A single phenylalanine stands out where this antibody meets its target: it is the only one at the site, and glutamates, lysines and tyrosines lie around it. The target is the circadian clock protein KaiB from an unclassified Mesorhizobium. KaiB proteins are best known from the circadian clock of cyanobacteria. The binder is an antibody Fv, made of a heavy-chain and a light-chain variable domain.

Target sequence, KaiB: MSHNNLSVLRATLRLYIAGDTPAARRALESRLKIQEFAGGIEIETVDILVHPEEAEKAGILATPTLSDESATPPRRLVGDISNIDQVLDYFGYYKKDGGHDHS

Starting antibody, heavy-chain then light-chain: VH: QVQLVQSGAEVKKPGSSVKVSCKASGGRYNVHLIGWVRQAPGQGLEWVGSVNINSGKTNYARKFQGRVTITADKSSNIAYMELTSLRFEDTAVYYCARIIVLITRYPGRVVSVLISVWGQGTTVTVSS VL: QSALTQPPSASGSPGQSVTISCTGTYNDGGKIEHVSWYQQHAGKVPKLMIFEVKHRLSGVPDRFSGSKSGNTASLTVSGLQAEDEADYYCSSYDSSEKILVFGGGTKLTVL

Co-folded model of the target and the binder:
């Protein structure tokens, strides 16, 4: 199990948003910054107003939600994800200059 | 904030080669994707190619296939672009670029690629 | 030719609105999905303004707006100011060739 690196040292994250709201716009900019700082990860964005079945299947109760679905149980941050350092630390991504990766 | 610092201007003769460097510094996290874009005098932006610093994988625009080699040293966060068999029309400013890839699933997978940070540019002049 | 077609120039007087179009061509698959817009002042490096059609980066004035209809993206600059005079490039990813494509650029002149 641990020898299988199909997640390639990085999990694919999902960002759940709901429509075109100020909260959704802030989340989309935060997504850009997260990928800017932690290159090599993928964040797949899902608008739950277009796919409400995705929210039900994943058990999403609020947006925005940034989720690592590869974990059991899934690891999730709900609400404001604009503190990029906190987000990256939560998901275990490396800092330059000897940061530790625990993913 | 990340900065991309490029090597200095080059004057080259037709038929020679040039190698431009691009060092990523000042950021808190490593840069993984570097692209190269050129702009001839008075002209628009033209994609050359890219490298993933961690994997070494590259993609080159067809126009440059066979003449360009893009490499990276992940321990130093330096990317390089080498262009061979230089011609007068290769005279341009060459930018390195930090690439961000955005993915949206709906219903199919849509990929958006954008440049978040540009280097200062390296002027390459090809003249005899 | 570019796979993304922009008008080579556009102009307006201070306070007016100007729209710059960006249309995919048939020769490279032709279909645009997500477009980004870059601004380049004379003698400067380009900078990203808008990503995924309509989302402004922080610090980009809200008088810059992006939209898309069919295979044409548009950048609209309302309330033109002198500092908006620059070259504007649209860009889209060609997933089949795995390259970034730029439009030919539009020189915006503020009269």
């Amino acid at each position: 199990m641990s020898h299988n690196n199909l997640s390639v040292l990085r999990a694919t994250l999902r960002l759940y948003i709901a429509g075109d709201t100020p909260a959704a716009r802030r989340a989309l900019e935060s997504r850009l910054k997260i990928q800017e700082f932690a290159g090599g990860i993928e964040i797949e964005t899902v608008d739950i107003l277009v796919h409400p079945e995705e929210a039900e299947k994943a058990g999403i109760l609020a947006t925005p939600t940034l989720s690592d679905e590869s974990a059991t149980p899934p690891r999730r941050l709900v609400g404001d994800i604009s503190n990029i350092d906190q987000v990256l630390d939560y998901f275990g991504y490396y800092k330059k200059d000897g940061g530790h990766d625990h993913s | 904030q990340v900065q991309l610092v490029q090597s200095g201007a080059e004057v080259k003769k037709p038929g020679s080669s040039v190698k431009v460097s691009c060092k990523a510094s000042g950021g808190r996290y490593n840069v993984h994707l570097i692209g190269w874009v050129r702009q001839a005098p008075g002209q628009g932006l033209e994609w050359v190619g890219s490298v993933n610093i961690n994997s070494g994988k590259t993609n080159y625009a067809r126009k440059f296939q066979g003449r360009v080699t893009i490499t990276a040293d992940k321990s130093s966060n330096i990317a390089y672009m080498e262009l061979t068999s230089l011609r007068f029309e290769d005279t341009a400013v060459y930018y390195c670029a930090r690439i961000i890839v955005l993915i949206t699933r709906y219903p199919g997978r849509v990929v958006s690629v954008l440049i978040s940070v540009w280097g200062q540019g390296t002027t390459v002049t090809v003249s005899s | 030719q570019s796979a993304l077609t922009q008008p080579p120039s556009a102009s307006g007087s201070p306070g007016q609105s100007v729209t710059i179009s960006c249309t995919g061509t048939y020769n490279d698959g032709g279909k645009i999905e997500h477009v980004s817009w870059y601004q380049q002042h004379a003698g400067k490096v380009p900078k990203l303004m808008i990503f995924e059609v309509k989302h402004r980066l922080s610090g980009v004035p809200d008088r810059f707006s992006g939209s898309k209809s069919g295979n044409t993206a548009s950048l609209t600059v309302s309330g033109l100011q002198a500092e908006d005079e620059a070259d504007y490039y649209c860009s889209s990813y060609d997933s089949s060739e795995k390259i970034l494509v730029f439009g030919g650029g539009t020189k915006l002149t503020v009269l």

The structures were predicted, and the binding outcomes were computed from those predicted interfaces, not measured. Residues are numbered sequentially along each chain, so antibody numbers can differ from standard schemes.

The phenylalanine is target F37, at the end of a helix that also supplies L28, E29, R31, L32, Q35 and E36. In the starting model, heavy-chain CDR-H1 lay against F37, with Y29 touching it and R28 pairing with target D85. Heavy-chain CDR-H3 ran from E36 to the strand residues E42 and T45, and light-chain CDR-L2 covered L28, E29 and R31. Each trial below changed one or more residues of the baseline, the best design so far.

### Trial 1: heavy-chain R98K/Y106L/L114F

The first trial joined three CDR-H3 substitutions, heavy-chain R98K/Y106L/L114F. Together they were predicted to weaken binding greatly, so the starting design remained the baseline. There, the R98 side chain hydrogen-bonded to the backbone of target E36, Y106 packed against V50, and L114 sat near L32. The variant's predicted complex was too uncertain to read new contacts from. Lysine keeps arginine's positive charge but has fewer hydrogen-bonding groups, which may have mattered, though the three changes were not separated.

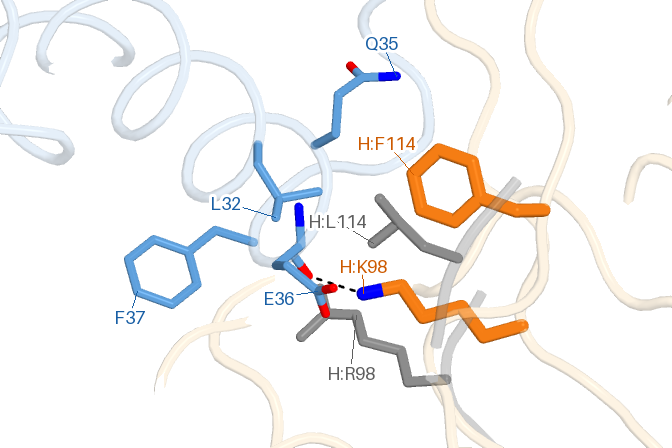
Heavy-chain R98K and L114F near target L32, Q35, E36 and F37, with the old side chains in gray, the new ones in orange and the target's residues in blue. In every panel, a dashed line is a polar contact in that particular model; only those that persist from model to model count as bonds in the text.

### Trial 2: heavy-chain Y29F/H32F/T104K

Heavy-chain Y29F/H32F/T104K changed two CDR-H1 residues and one in CDR-H3. The set ranked far lower than the baseline and was dropped. Before the change, Y29 packed among target F37, L88, Y94 and K95, H32 hydrogen-bonded to the backbone of G39, and T104 rested on T45. No reliable arrangement was predicted afterwards. Both phenylalanines are less polar than the residues they replaced, a possible reason for the loss, but T104K may have contributed too.

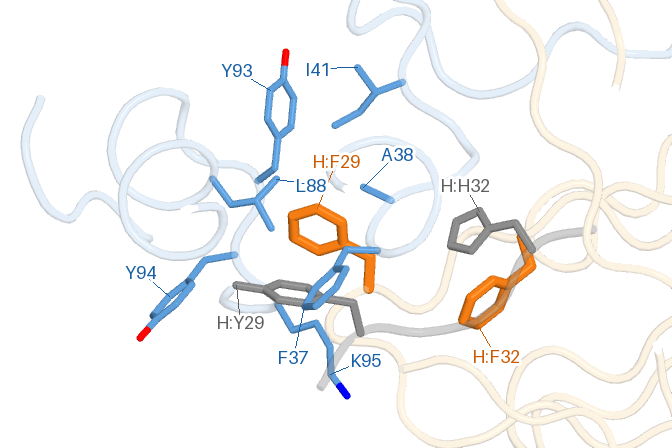
Heavy-chain Y29F and H32F near target F37, A38, L88, Y93, Y94 and K95.

### Trial 3: heavy-chain S116G and light-chain L57R

This trial paired heavy-chain S116G, in CDR-H3, with light-chain L57R, in CDR-L2. The pair was predicted to be strongly deleterious, and the baseline stood. Heavy-chain S116 had packed on target E36, while light-chain L57 sat close to E29 and L32 without firm contact. The model gave no dependable placement for the variant. Glycine has no side chain to offer E36, which may be part of the answer, but the effect of L57R cannot be told apart from it.

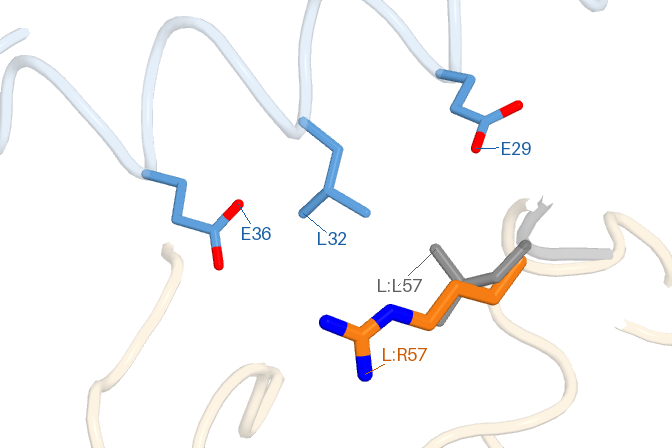
Light-chain L57R near target E29, L32 and E36, with the variant laid onto the earlier design's pose.

### Trial 4: heavy-chain S50I/V111E

Heavy-chain S50I/V111E altered one residue in CDR-H2 and one in CDR-H3, neither of which had a steady target contact. The pair was predicted to improve binding and became the new baseline. I50 now packed on target L6, while E111 still had no steady contact. Elsewhere, the backbone of heavy-chain R105 gained a hydrogen bond to H51. A greasy isoleucine beside a leucine is a sensible match, so S50I may have helped, but V111E was never tested apart from it.

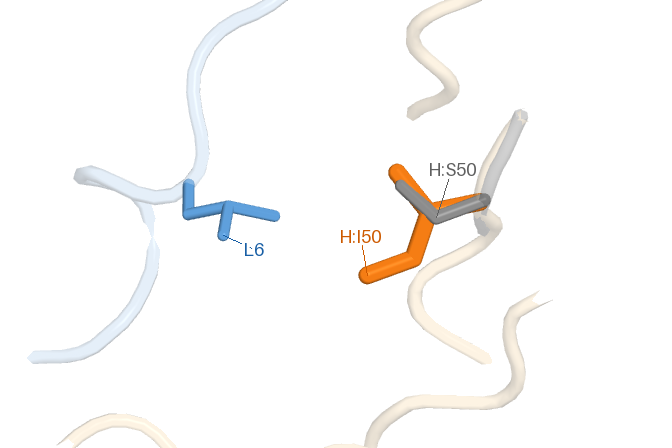
Heavy-chain S50I near target L6, with the old binder laid onto the new pose.

### Trial 5: heavy-chain Y29E/P107G

Heavy-chain Y29E/P107G touched CDR-H1 and CDR-H3. It was predicted to impair binding, and the baseline was kept. Y29 had packed on target F37, A38, L88, Y94 and K95 and hydrogen-bonded to D85. E29 kept F37 but reached only E36 besides, while residue 107 stayed loosely near H51 either way. New contacts from heavy-chain R28 and N30 did not make up for the change. Glutamate is not aromatic and adds a negative charge close to an acidic residue, a likely handicap here.

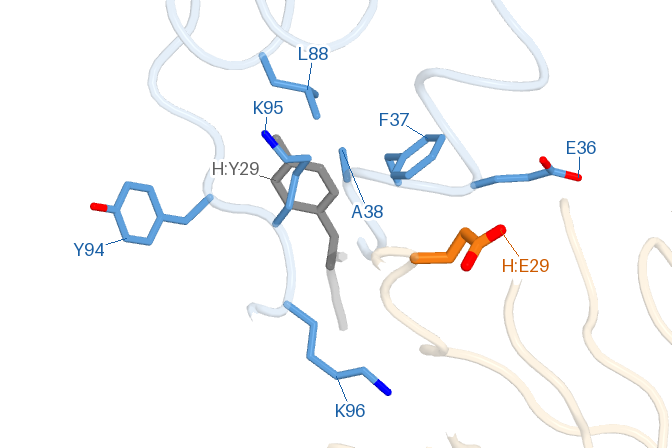
Heavy-chain Y29E near target E36, F37, A38, L88, Y94 and K95.

### Trial 6: heavy-chain G26H

Heavy-chain G26H, in CDR-H1, was tried alone. It was predicted to strengthen binding and was carried forward as the baseline. G26 had made no steady contact, whereas H26 packed on target F37. Heavy-chain V2 also came to rest on E36 and F37, and L102 on L32, although Y29 gave up its packing on K95. An aromatic ring next to F37 plausibly added contact that glycine could not.

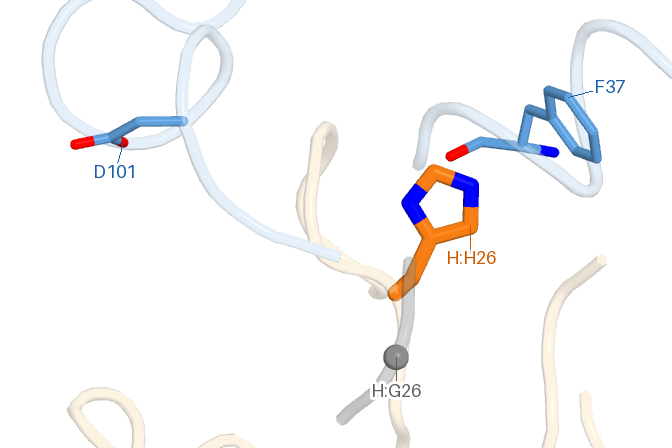
Heavy-chain G26H near target F37 and D101.

### Trial 7: heavy-chain L33F/T58I/Y106W

Heavy-chain L33F/T58I/Y106W spread across CDR-H1, CDR-H2 and CDR-H3. This set ranked far below the baseline and was set aside. F33 still packed on target L6, as L33 had, and W106 stayed loosely near H51, as Y106 had. The backbone hydrogen bond from residue 58 to N5 disappeared, and heavy-chain V2 and H26 came away from F37. A new salt bridge between heavy-chain R105 and E44 did not offset this. All three new side chains were larger, so crowding is possible, but the contacts do not single out a culprit.

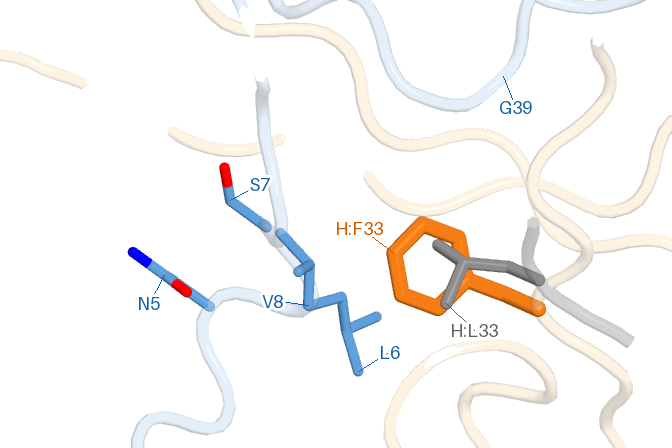
Heavy-chain L33F near target N5, L6, V8 and G39.

### Trial 8: heavy-chain K57T

Heavy-chain K57T was a lone substitution in CDR-H2. It was predicted to be neutral, so the baseline did not change. K57 had only hovered near target H3 and N5, while T57 packed on N5. Trading a long charged side chain for a small polar one made little difference, perhaps because the lysine had no firm partner to lose.

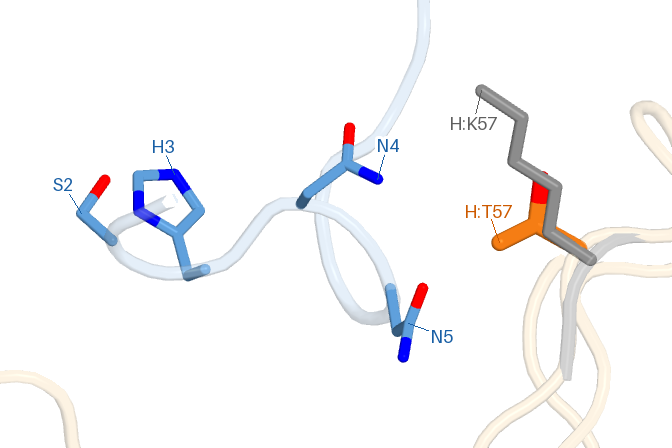
Heavy-chain K57T near target S2, H3, N4 and N5.

### Trial 9: heavy-chain H26G and light-chain E33G/K98G

Heavy-chain H26G, which restored the original glycine, came with light-chain E33G/K98G, in CDR-L1 and CDR-L3. The combination ranked higher than the baseline and replaced it. H26 had packed on target F37, and G26 merely came near it. Heavy-chain R28 took over, packing on F37 and L88 and forming a backbone-to-backbone hydrogen bond with F37. Light-chain E33 had no steady contact and K98 had only come near H3 and N4; neither glycine gained one. The contacts do not show which substitution helped, or whether all three were needed.

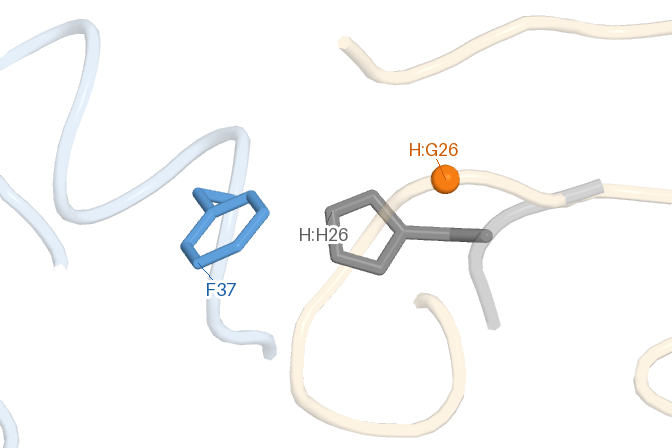
Heavy-chain H26G near target F37.

### Trial 10: heavy-chain Y29F/K57T/T104V

Heavy-chain Y29F/K57T/T104V changed one residue in each heavy-chain CDR. It was predicted to weaken binding greatly, and the baseline stayed. In that baseline the Y29 side chain hydrogen-bonded to the backbone of target Y93 and Y94, while T104 bonded to R31 and packed on T45. F29 still packed on A38, Y93 and Y94, but without those hydrogen bonds, and V104 lost its firm contacts. Phenylalanine lacks tyrosine's hydroxyl, a plausible cost, though T104V came with it.

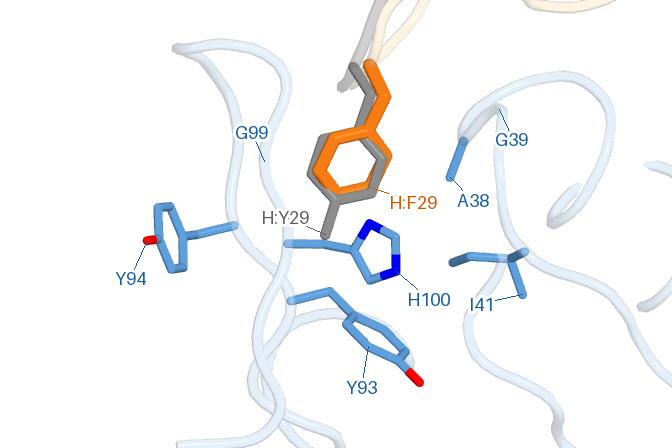
Heavy-chain Y29F near target A38, G39, Y93, Y94, G99 and H100.

### Trial 11: heavy-chain S116R

Heavy-chain S116R, in CDR-H3, was tested by itself. It was predicted to be strongly deleterious and was not kept. S116 had hydrogen-bonded to target E36 and packed on it. R116 formed a salt bridge with E36 and also packed on L32, yet the whole pose shifted, and heavy-chain R28 lost its contacts with F37. Arginine is much larger than serine, so the new charge pair may have come at the price of the fit around it.

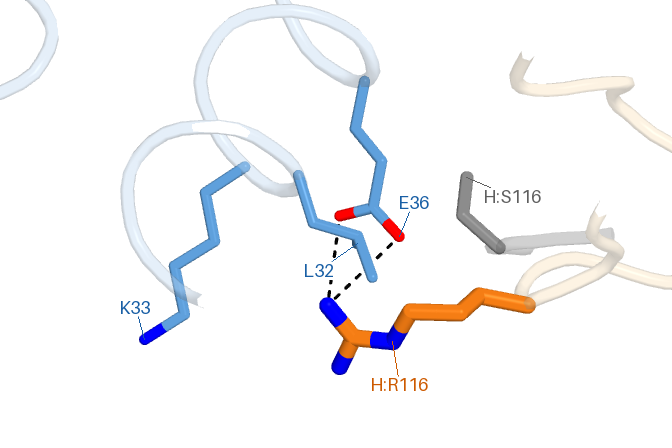
Heavy-chain S116R near target L32, K33 and E36.

### Trial 12: heavy-chain Y29F/T104V

Heavy-chain Y29F/T104V repeated two of the Trial 10 substitutions without K57T. The pair again ranked far lower, leaving the baseline in place. F29 packed on target A38, G39 and Y93 but lost the hydrogen bonds to the backbone of Y93 and Y94, and V104 only skirted R31 and T45. Both new side chains lack a hydroxyl, which fits the loss. The pair was enough for a large drop without K57T, but its two halves remained unseparated.

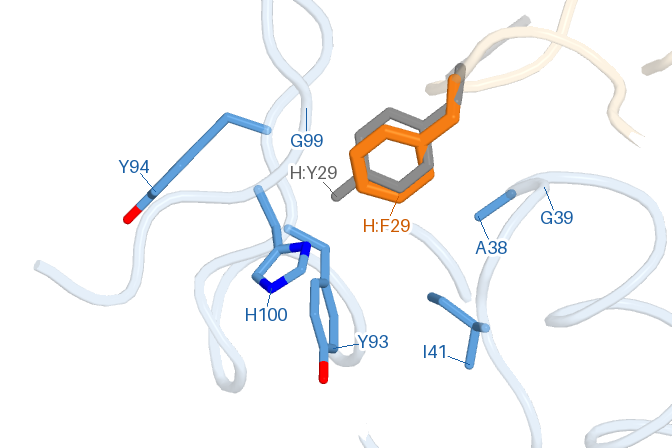
Heavy-chain Y29F near target A38, G39, Y93, Y94, G99 and H100.

### Trial 13: heavy-chain K57T

Heavy-chain K57T was tried alone again, this time on the newer baseline. Once more it was predicted to be neutral, and the baseline was unchanged. K57 had no steady contact, and T57 came only loosely near target N5. Heavy-chain T104 lost its hydrogen bond to R31, which suggests that this bond alone was not decisive.

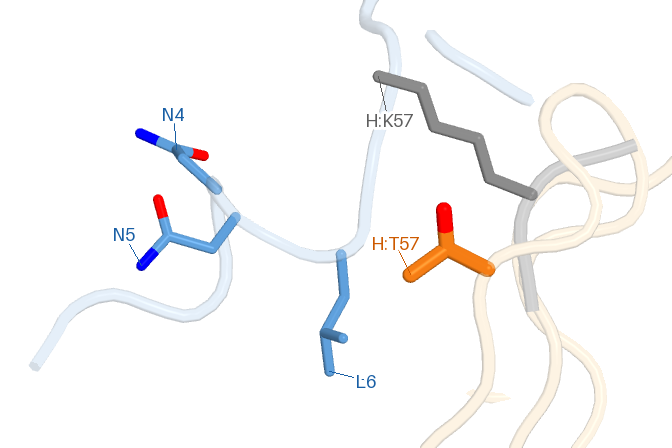
Heavy-chain K57T near target N4, N5 and L6.

### Trial 14: heavy-chain R28D/Y29S/Y106M

Heavy-chain R28D/Y29S/Y106M replaced two neighbors in CDR-H1 and one residue in CDR-H3. The set was predicted to impair binding severely and was rejected. R28 had formed salt bridges with target D85 and D89 and packed on F37, L88, Y94 and K95. D28 was left merely near F37, S29 touched nothing steadily, and M106 moved from V50 to D47 as the pose shifted. Placing a negative charge where arginine had faced two aspartates is a likely problem, although three changes share the result.

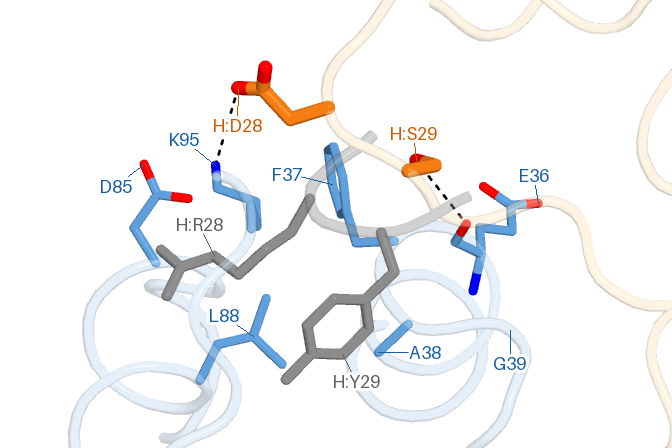
Heavy-chain R28D and Y29S near target E36, F37, A38, D85, L88 and K95.

### Trial 15: heavy-chain R105V/P107S and light-chain G98K

Heavy-chain R105V/P107S, in CDR-H3, was joined by light-chain G98K, which restored the original CDR-L3 lysine. Together they ranked far lower, and the baseline held. R105 had made salt bridges with target E44 and E54, despite lying near the like-charged R14, and the backbone of P107 had bonded to H51. The variant yielded no trustworthy complex. Valine cannot replace arginine's charge, a plausible weakness, but the other two changes may also have mattered.

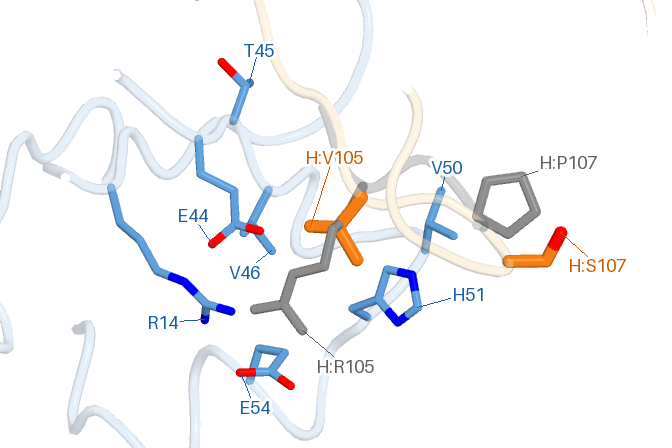
Heavy-chain R105V and P107S near target R14, E44, T45, V50, H51 and E54.

### Trial 16: heavy-chain N59Q

Heavy-chain N59Q, in CDR-H2, was a single substitution. It was predicted to weaken binding, so the baseline was retained. N59 had hydrogen-bonded to target H3 and packed on N5, whereas Q59 lost both and only came close to L6. Glutamine carries the same amide on a longer side chain, so the difference in length probably upset the fit.

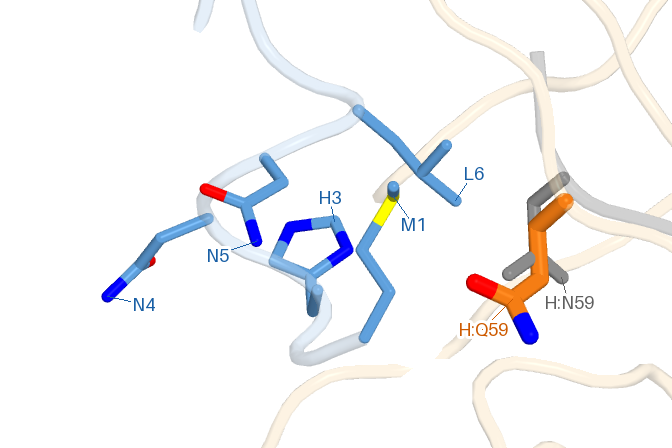
Heavy-chain N59Q near target H3, N4, N5 and L6.

### The best design

The best design was the baseline set in Trial 9. It differed from the start by heavy-chain S50I/V111E and light-chain E33G/K98G, with heavy-chain G26 back to its original identity, and it was predicted to bind far better than the starting antibody.

Final antibody, heavy-chain then light-chain: VH: QVQLVQSGAEVKKPGSSVKVSCKASGGRYNVHLIGWVRQAPGQGLEWVGIVNINSGKTNYARKFQGRVTITADKSSNIAYMELTSLRFEDTAVYYCARIIVLITRYPGRVESVLISVWGQGTTVTVSS VL: QSALTQPPSASGSPGQSVTISCTGTYNDGGKIGHVSWYQQHAGKVPKLMIFEVKHRLSGVPDRFSGSKSGNTASLTVSGLQAEDEADYYCSSYDSSEGILVFGGGTKLTVL

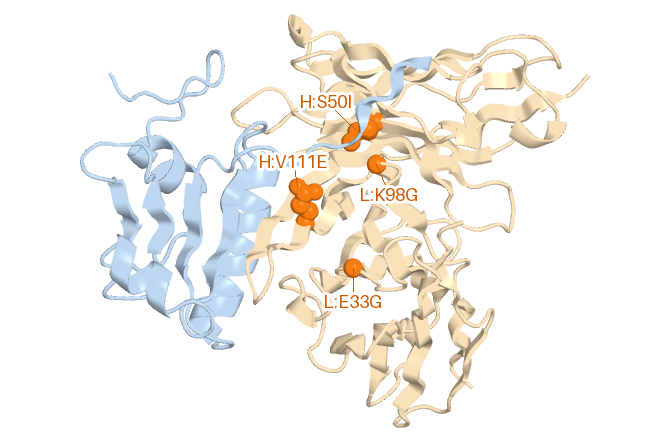
The whole final complex, with the target in pale blue, the binder in pale orange and the side chains that differ from the start as orange spheres.

### What this target wants from a binder

Around target F37, the predictions favored heavy-chain R28, whose positive charge suits D85 and D89, beside an aromatic, hydroxyl-bearing Y29. Every set that replaced Y29 with phenylalanine, glutamate or serine ranked lower, though always with other changes. Position 26 was less settled: histidine helped on its own, and glycine later returned within a better combination.

At target E36, the predictions favored a small polar residue at heavy-chain 116. Arginine alone was strongly unfavorable there, despite its salt bridge, and glycine appeared only in a losing pair. Heavy-chain R98 and R105 are best kept as arginines, near the E36 backbone and beside E44 and E54, but neither was tested alone.

Near the target's first strand, asparagine at heavy-chain 59 was favored over glutamine, and a greasy residue at 50 looked promising against L6. Heavy-chain 57 tolerated either lysine or threonine. The light-chain CDR-L2 contacts with L28, E29, R31 and D20 were barely probed, so keeping them is the cautious choice.

The predictions advise against acidic residues facing D85 and D89, against bulk at heavy-chain 116, and against trusting one new contact when the rest of the pose moves.